# Nanobody variants against the phosphocarrier protein HPr

The site on the phosphocarrier protein HPr (Terrabacteria group) posed a problem of mixed chemistry. Across a helix and the neighbouring strand and loops, acidic and polar side chains sit among hydrophobic ones, and a binder must cover this surface while making up for the water that buried polar groups lose.

Target sequence: MPEARVILKNPSGLHARPAAVFVQAANGFTADIILQRDGKEANGKSILAVMGLGAKCGTELVIRAEGEDADQALVTLVELVQAGLGEAS

Starting nanobody: QVQLQESGGGLVQAGGSLRLSCAASGYTSSIKSRAWYRQAPGKEREFVAAITRLGVEIYADSVKGRFTISRDNAKNTVYLQMNSLKPEDTAVYYCAARSRLTQPKFPYWGQGTQVTVSS

Co-folded model of the target and the binder:
Amino acid sequence: MPEARVILKNPSGLHARPAAVFVQAANGFTADIILQRDGKEANGKSILAVMGLGAKCGTELVIRAEGEDADQALVTLVELVQAGLGEAS
Amino acid sequence: QVQLQESGGGLVQAGGSLRLSCAASGYTSSIKSRAWYRQAPGKEREFVAAITRLGVEIYADSVKGRFTISRDNAKNTVYLQMNSLKPEDTAVYYCAARSRLTQPKFPYWGQGTQVTVSS
């Protein structure tokens, strides 16, 4: 299962609109998407689960993907996180 | 337009090493990520490794620990260092690039370079 580590850099972290941006992108792929933070896991396609991680600016996330398009999903989601998930900083 | 050119393929003995290069030309400032894929005869093209604009590296499980992706931004070139090569690594290796975060697929591809690993 491919994975990537990325640091949240947007001020709100995985809250409200940034979380929605992540989840919307994740739902564009057929792969299973798992977010991990300090031993907590979340279904990356569930807005409630993603917000439930409590990940803030500066938090390191592990993104894992499994499925036919897992490679494209990981690259896209890492780039979105690195770009700030649509939130100006 | 972005054009990609692979080089560095060849014949190598099992356990050996090769370094592939992928030079980009054209509107290279628009590139957000670069990737390597490979296709063995009779198989579908499979992901090998990628590097994002800000340097995060992503590897397929089958190559993790043996292959390293890197880049030289001044030369608009990405590399794939392949160590501990196995016969199952035999394939045509393609580099790919994407210029927009919202696109799920890589629109730019090179012509490919053959890697053959003999036992």

All structures and outcomes were computed rather than measured, with each effect judged by comparing modelled interfaces. Every round mutated the reference, meaning the best design up to that point. Residues are numbered sequentially along each chain, not by an antibody scheme.

## Round 1. Ser33 to Ala, Val56 to Asp, Arg98 to Tyr

Mutating Ser33 to Ala in CDR1, Val56 to Asp in CDR2 and Arg98 to Tyr in CDR3 gave a nanobody that ranked worse than the start. Neither design could be placed reliably on HPr, so contacts offered no explanation, and no single mutation could be blamed. The start remained the reference.

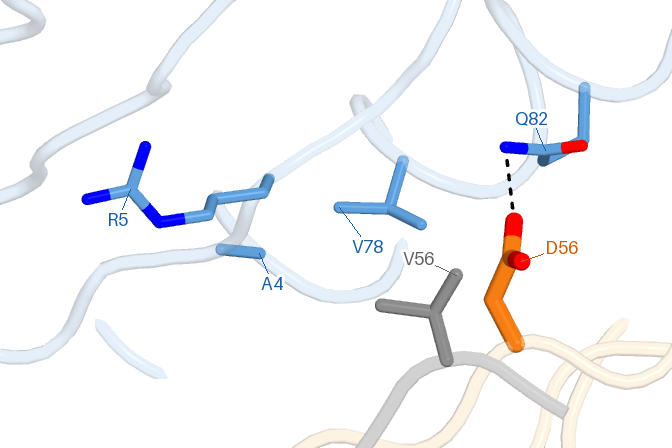
Val56 to Asp near HPr Ala4, Arg5, Val78 and Gln82, with the old side chain gray, the new one orange and target residues blue. In every panel, a dashed line is a polar contact in that particular model; some don't hold up in repeat predictions, and the text doesn't count them.

## Round 2. Ser33 to Leu

Ser33 to Leu also came out behind in the prediction and was dropped. It exchanged a small CDR1 hydroxyl for a branched hydrocarbon, but the binding geometry stayed too uncertain to interpret.

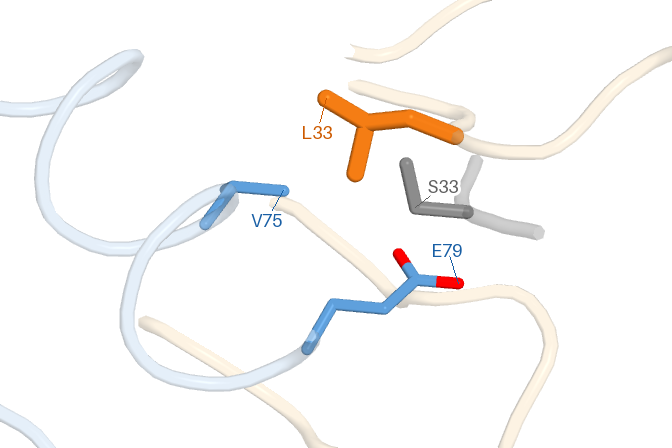
Ser33 to Leu beside HPr Val75 and Glu79.

## Round 3. Leu101 to Ser

Leu101 to Ser, in CDR3, ranked better and became the reference. The complex now had a credible arrangement, with Ser101 resting against HPr Glu79. A polar side chain may have suited this acidic neighbourhood better than leucine, although there were no reliable earlier contacts to compare.

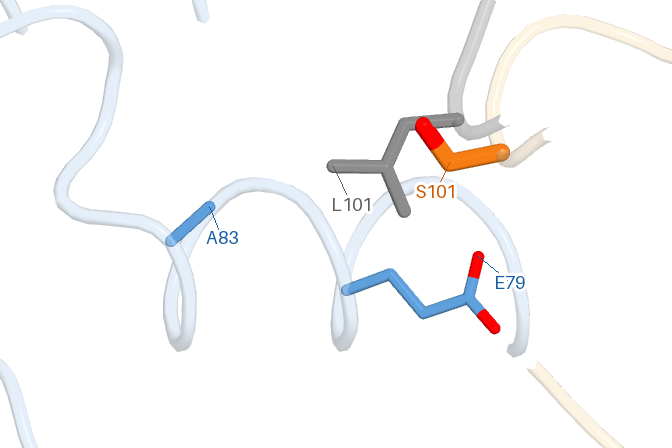
Leu101 to Ser with HPr Glu79 and Ala83.

## Round 4. Arg98 to Asn

In CDR3, Arg98 to Asn was predicted to be helpful and was kept. The arginine had lain against HPr Val75, hydrogen-bonded to Thr76 and formed a salt bridge with Glu79. Asparagine only grazed Val75 and Glu79, and binder Ser101 lost its contact too. These losses did not explain the gain, though the long arginine may have been costly to accommodate.

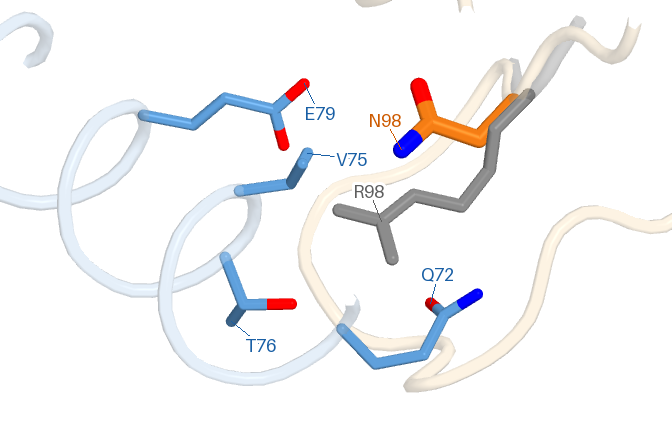
Arg98 to Asn facing HPr Gln72, Val75, Thr76 and Glu79.

## Round 5. Ser101 to Arg

Ser101 to Arg left the ranking about the same, so serine stayed. Neither residue held a steady contact with HPr in this background, which probably explains why this CDR3 position tolerated a long, charged side chain.

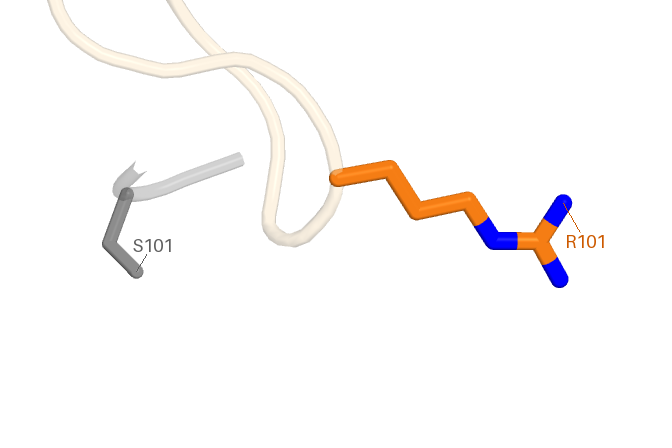
Ser101 to Arg, with the old binder laid onto the new pose and no HPr residue close enough to draw.

## Round 6. Ser33 to Ala

Made alone, Ser33 to Ala ranked worse and was discarded. The CDR1 serine had hydrogen-bonded to HPr Glu79, whereas alanine merely brushed Val75 and Glu79. Since the two residues differ only by a hydroxyl, the loss of this partner for the carboxylate was the likely cause.

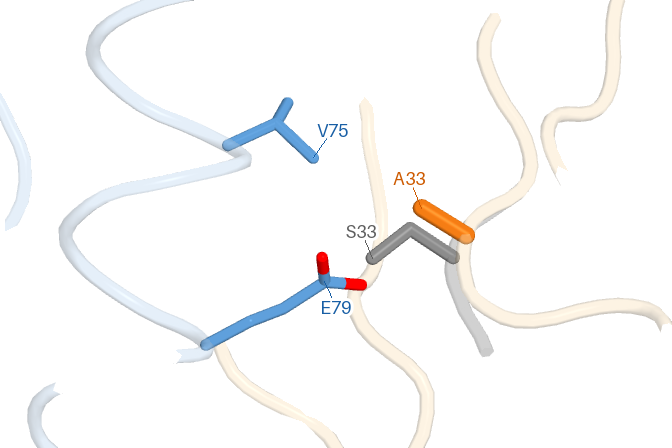
Ser33 to Ala next to HPr Val75 and Glu79.

## Round 7. Leu54 to His

Leu54 to His, in CDR2, was predicted to be harmful and was not kept. Histidine preserved the packing against HPr Gln82 and added a hydrogen bond to Glu79, while binder Val56 also reached Gln82. However, the hydrogen bonds from binder Ser33 to Glu79 and binder Thr52 to Gln82 disappeared, as did the contact of binder Ile58 with HPr Ala4. The new interactions apparently did not repay those displaced.

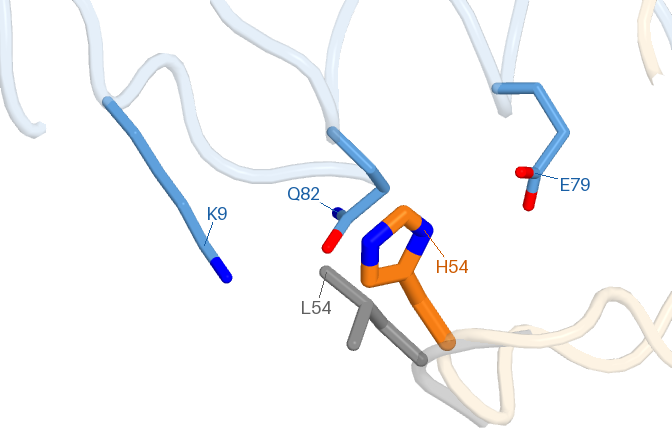
Leu54 to His among HPr Lys9, Glu79 and Gln82.

## Round 8. Ser33 to Arg, Lys105 to Asn, Phe106 to Leu

Combining Ser33 to Arg in CDR1 with Lys105 to Asn and Phe106 to Leu in CDR3 put the design far behind in the prediction. In the reference, which stood, Ser33 bonded to HPr Glu79, Lys105 skimmed Gln72, and Phe106 covered Gln72 and Val75. The variant had no dependable placement. Losing the hydroxyl or the aromatic ring could have contributed, but the effects were not separated.

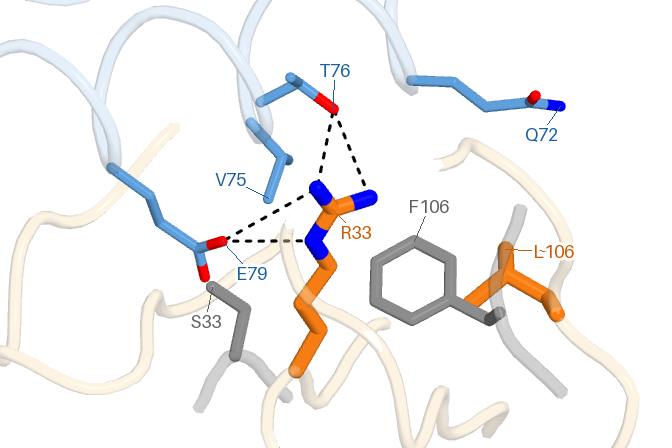
Ser33 to Arg and Phe106 to Leu with HPr Gln72, Val75, Thr76 and Glu79.

## Round 9. Gln103 to Leu, Pro104 to Tyr, Phe106 to Thr

The CDR3 mutations Gln103 to Leu, Pro104 to Tyr and Phe106 to Thr together ranked far worse and were dropped. Previously, Gln103 had lightly touched HPr Thr76, Pro104 had leaned on Phe29, and Phe106 had met Gln72 and Val75. Afterwards the complex was poorly defined. Both packing rings had gone, along with proline's restraint on the backbone, though which change mattered most was unresolved.

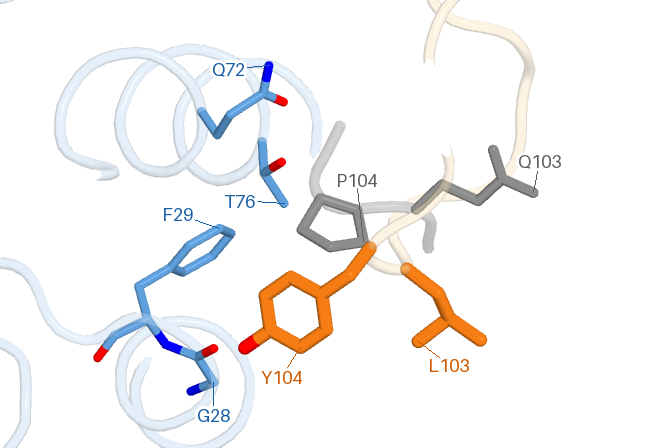
Pro104 to Tyr and Gln103 to Leu, with the variant laid onto the earlier pose near HPr Gly28, Phe29, Gln72 and Thr76.

## Round 10. Arg34 to Met

Arg34 to Met came out ahead in the prediction and was carried forward. Neither side chain at this CDR1 position engaged HPr consistently, so direct contacts did not account for the result. Residue 34 commonly points into a nanobody's core, where methionine might support the loop better than a charged arginine.

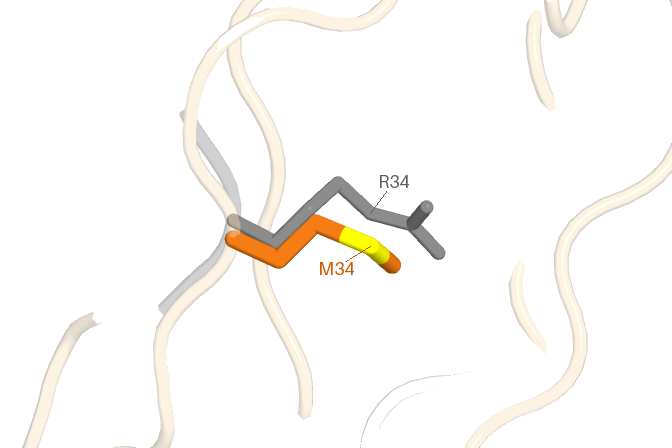
Arg34 to Met, with no HPr residue near enough to draw.

## Round 11. Ala50 to Met

Ala50 to Met, in CDR2, was predicted to be very harmful, and alanine was retained. Alanine had just reached HPr Val75, while the methionine variant could not be positioned with confidence. That light contact may have marked a tight space rather than a cavity to fill.

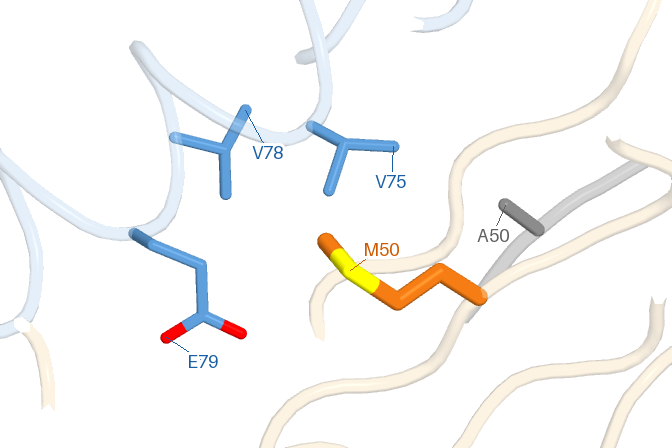
Ala50 to Met opposite HPr Val75, Val78 and Glu79.

## Round 12. Thr102 to Ser

Thr102 to Ser was predicted to be harmless but brought no gain, so the reference was unchanged. This CDR3 position made no lasting contact with HPr in either form, suggesting that threonine's extra methyl group mattered little.

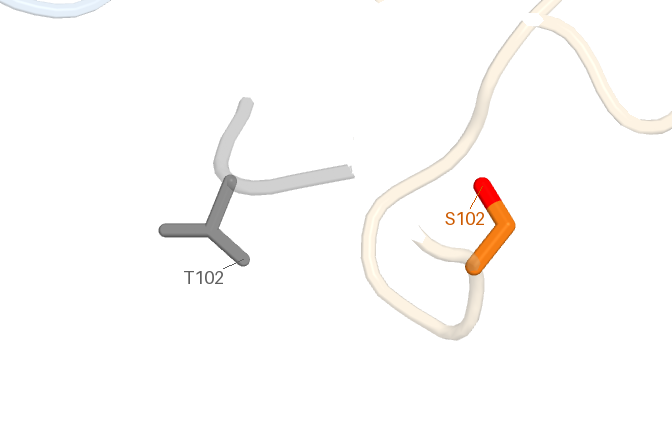
Thr102 to Ser, with the old binder laid onto the new pose and no HPr residue within drawing range.

## Round 13. Ser101, Gln103 and Lys105 to Gly

With Ser101 to Gly, Gln103 to Gly and Lys105 to Gly, the design ranked far better and became the reference. In the preceding model, Ser101 had again lain against HPr Glu79, Gln103 had grazed Thr76, and Lys105 had packed against Gln72. Of the glycines, only Gly105 kept even a faint contact, with Gln72, but Lys32 in CDR1 gained a salt bridge to HPr Glu79. A trimmer, more flexible CDR3 may have let the other loops settle better, although no individual glycine could be credited.

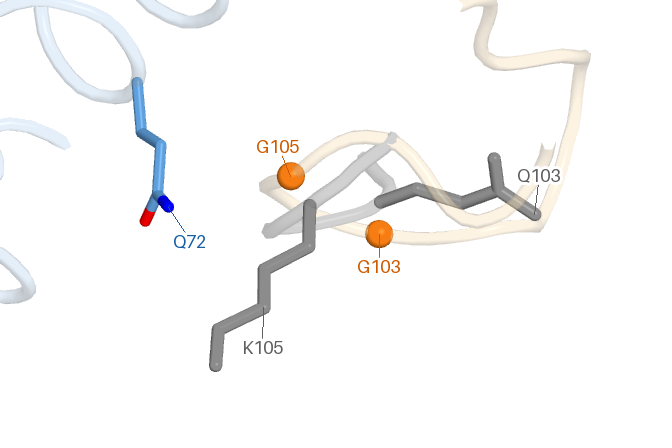
Lys105 to Gly and Gln103 to Gly with HPr Gln72.

## Round 14. Val56 to Phe

Val56 to Phe, in CDR2, fell far behind in the prediction and was discarded. Valine had contacted HPr Val78, whereas phenylalanine spread over Ala4, Arg5, Val6, Val78 and Gln82. Meanwhile, binder Ile58 lost its hold on Ala4. Despite touching more of HPr, the ring may have disturbed a closer fit made by the aliphatic pair.

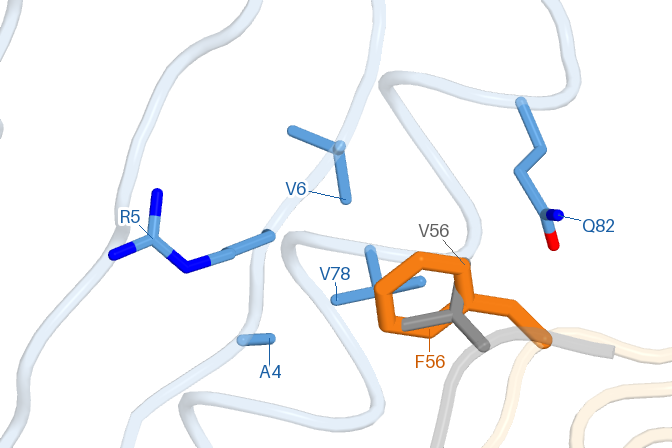
Val56 to Phe against HPr Ala4, Arg5, Val6, Val78 and Gln82.

## Round 15. Val56 to Leu, Ile58 to Val, Gly105 to Met

Val56 to Leu and Ile58 to Val in CDR2, with Gly105 to Met in CDR3, ranked far worse, and none was kept. Val56 had sat on HPr Val78, Ile58 on Ala4, Leu74 and Val75, and Gly105 at the edge of Gln72. No trustworthy binding geometry remained. The hydrophobic patch may have been sensitive to side-chain shape, but the added bulk in CDR3 was also a possible cause.

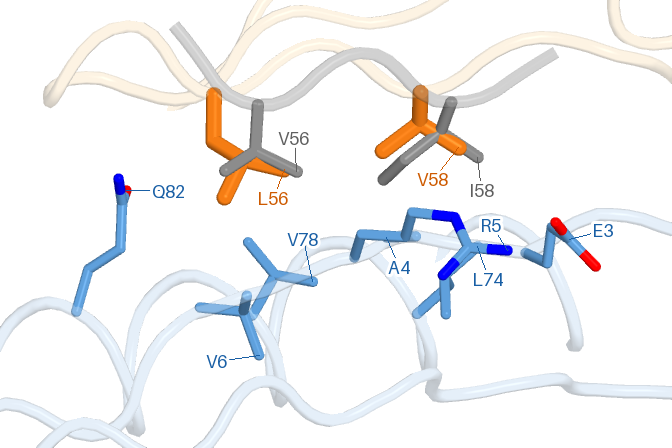
Val56 to Leu and Ile58 to Val near HPr residues including Ala4, Leu74 and Val78.

## Round 16. Ala50 to Tyr

Ala50 to Tyr was predicted to be strongly harmful and was dropped. The slight contact of alanine with HPr Val75 gave way to an uncertain complex. Because flexible methionine and aromatic tyrosine fared alike at this CDR2 position, excess size was the simplest explanation.

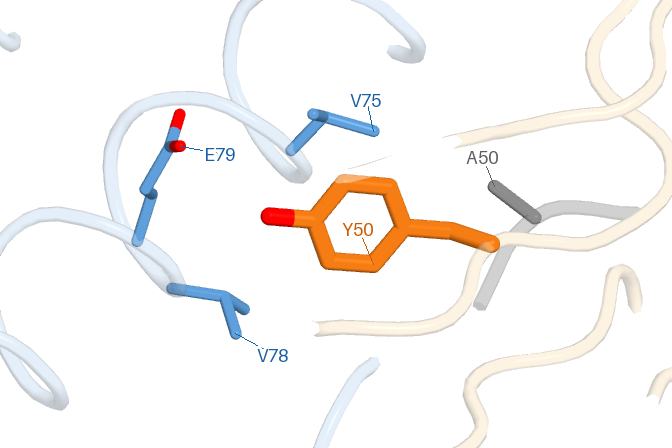
Ala50 to Tyr facing HPr Val75, Val78 and Glu79.

## Round 17. Lys32 to Arg

Lys32 to Arg came out about level with the reference, which kept its lysine. Both CDR1 side chains lay along HPr Glu79 and formed a salt bridge with it, suggesting that either positively charged group could serve.

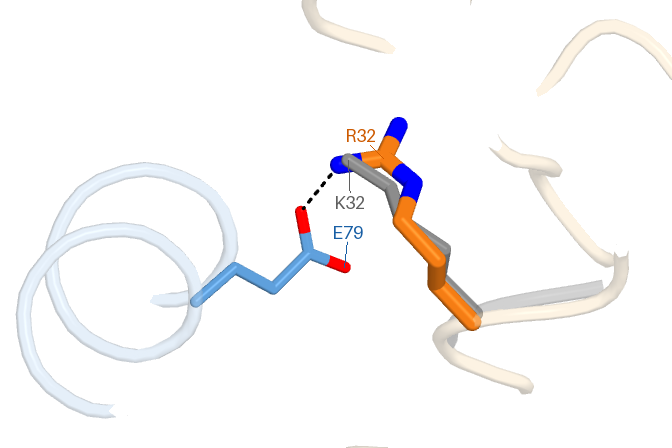
Lys32 to Arg beside HPr Glu79.

## Round 18. Asn98 to His

Asn98 to His, in CDR3, ranked far worse and was not adopted. In this reference, asparagine hydrogen-bonded to HPr Glu79, whereas histidine made no persistent target contact. Glu79 gained a backbone hydrogen bond with binder Ser33 and packing from binder Thr52, evidently without making up the loss. Since arginine had also trailed asparagine, the position seemed to suit a compact polar side chain.

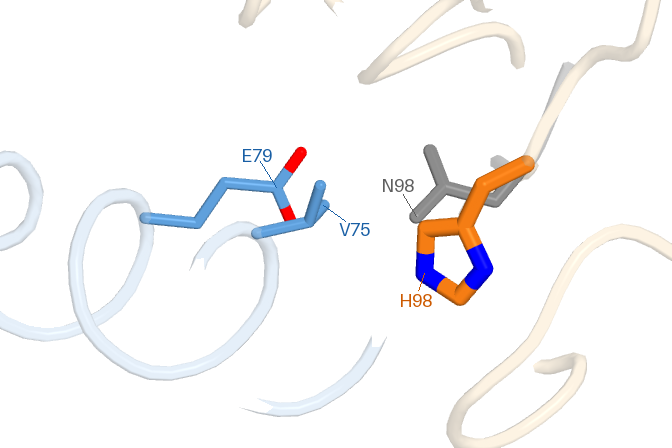
Asn98 to His near HPr Val75 and Glu79.

## The best design and what HPr asks of a binder

The best design was the reference from round 13. It carried Arg34 to Met, Arg98 to Asn, Leu101 to Gly, Gln103 to Gly and Lys105 to Gly, ranked far better than the start, and had a confidently predicted interface.

Final sequence: QVQLQESGGGLVQAGGSLRLSCAASGYTSSIKSMAWYRQAPGKEREFVAAITRLGVEIYADSVKGRFTISRDNAKNTVYLQMNSLKPEDTAVYYCAANSRGTGPGFPYWGQGTQVTVSS

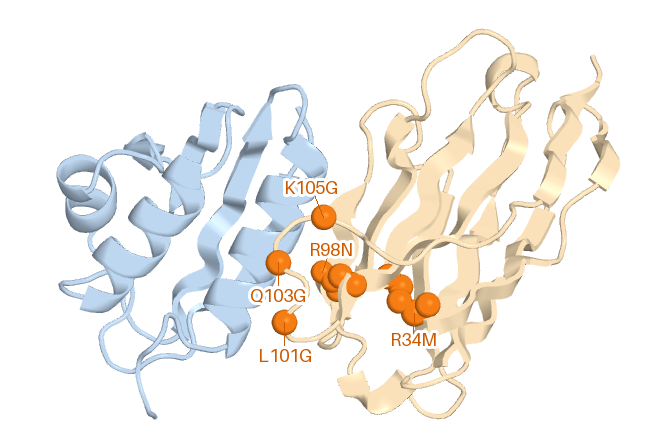
The whole final complex, with HPr pale blue, the nanobody pale orange and side chains that differ from the start as orange spheres.

The predictions favored a polar cluster around HPr Glu79, made of a positive charge at binder position 32, a small hydroxyl at 33 and a compact amide at 98. Beside it they favored closely fitted hydrophobic groups, with binder Val56 on HPr Val78, Ile58 on Ala4, Leu74 and Val75, Pro104 on Phe29, and Phe106 on Val75. Binder Thr52 packed against HPr Val78 and hydrogen-bonded to Gln82, on which binder Leu54 also rested.

The modelled interface extended to framework positions that were never varied. Binder Tyr37 and Phe47 met HPr Asp71, the tyrosine with a hydrogen bond. Binder Asp61 bonded to the backbone of HPr Met1, and binder Lys64 formed a salt bridge with HPr Glu3.

Away from the main contacts, the predictions preferred methionine at binder position 34 and glycines, as a set, at 101, 103 and 105. They argued against bulk at 50, replacing Ser33, histidine at 54 or 98, and phenylalanine at 56. Overall, they favored side chains that preserved the fit of their neighbours over those that simply touched more of HPr.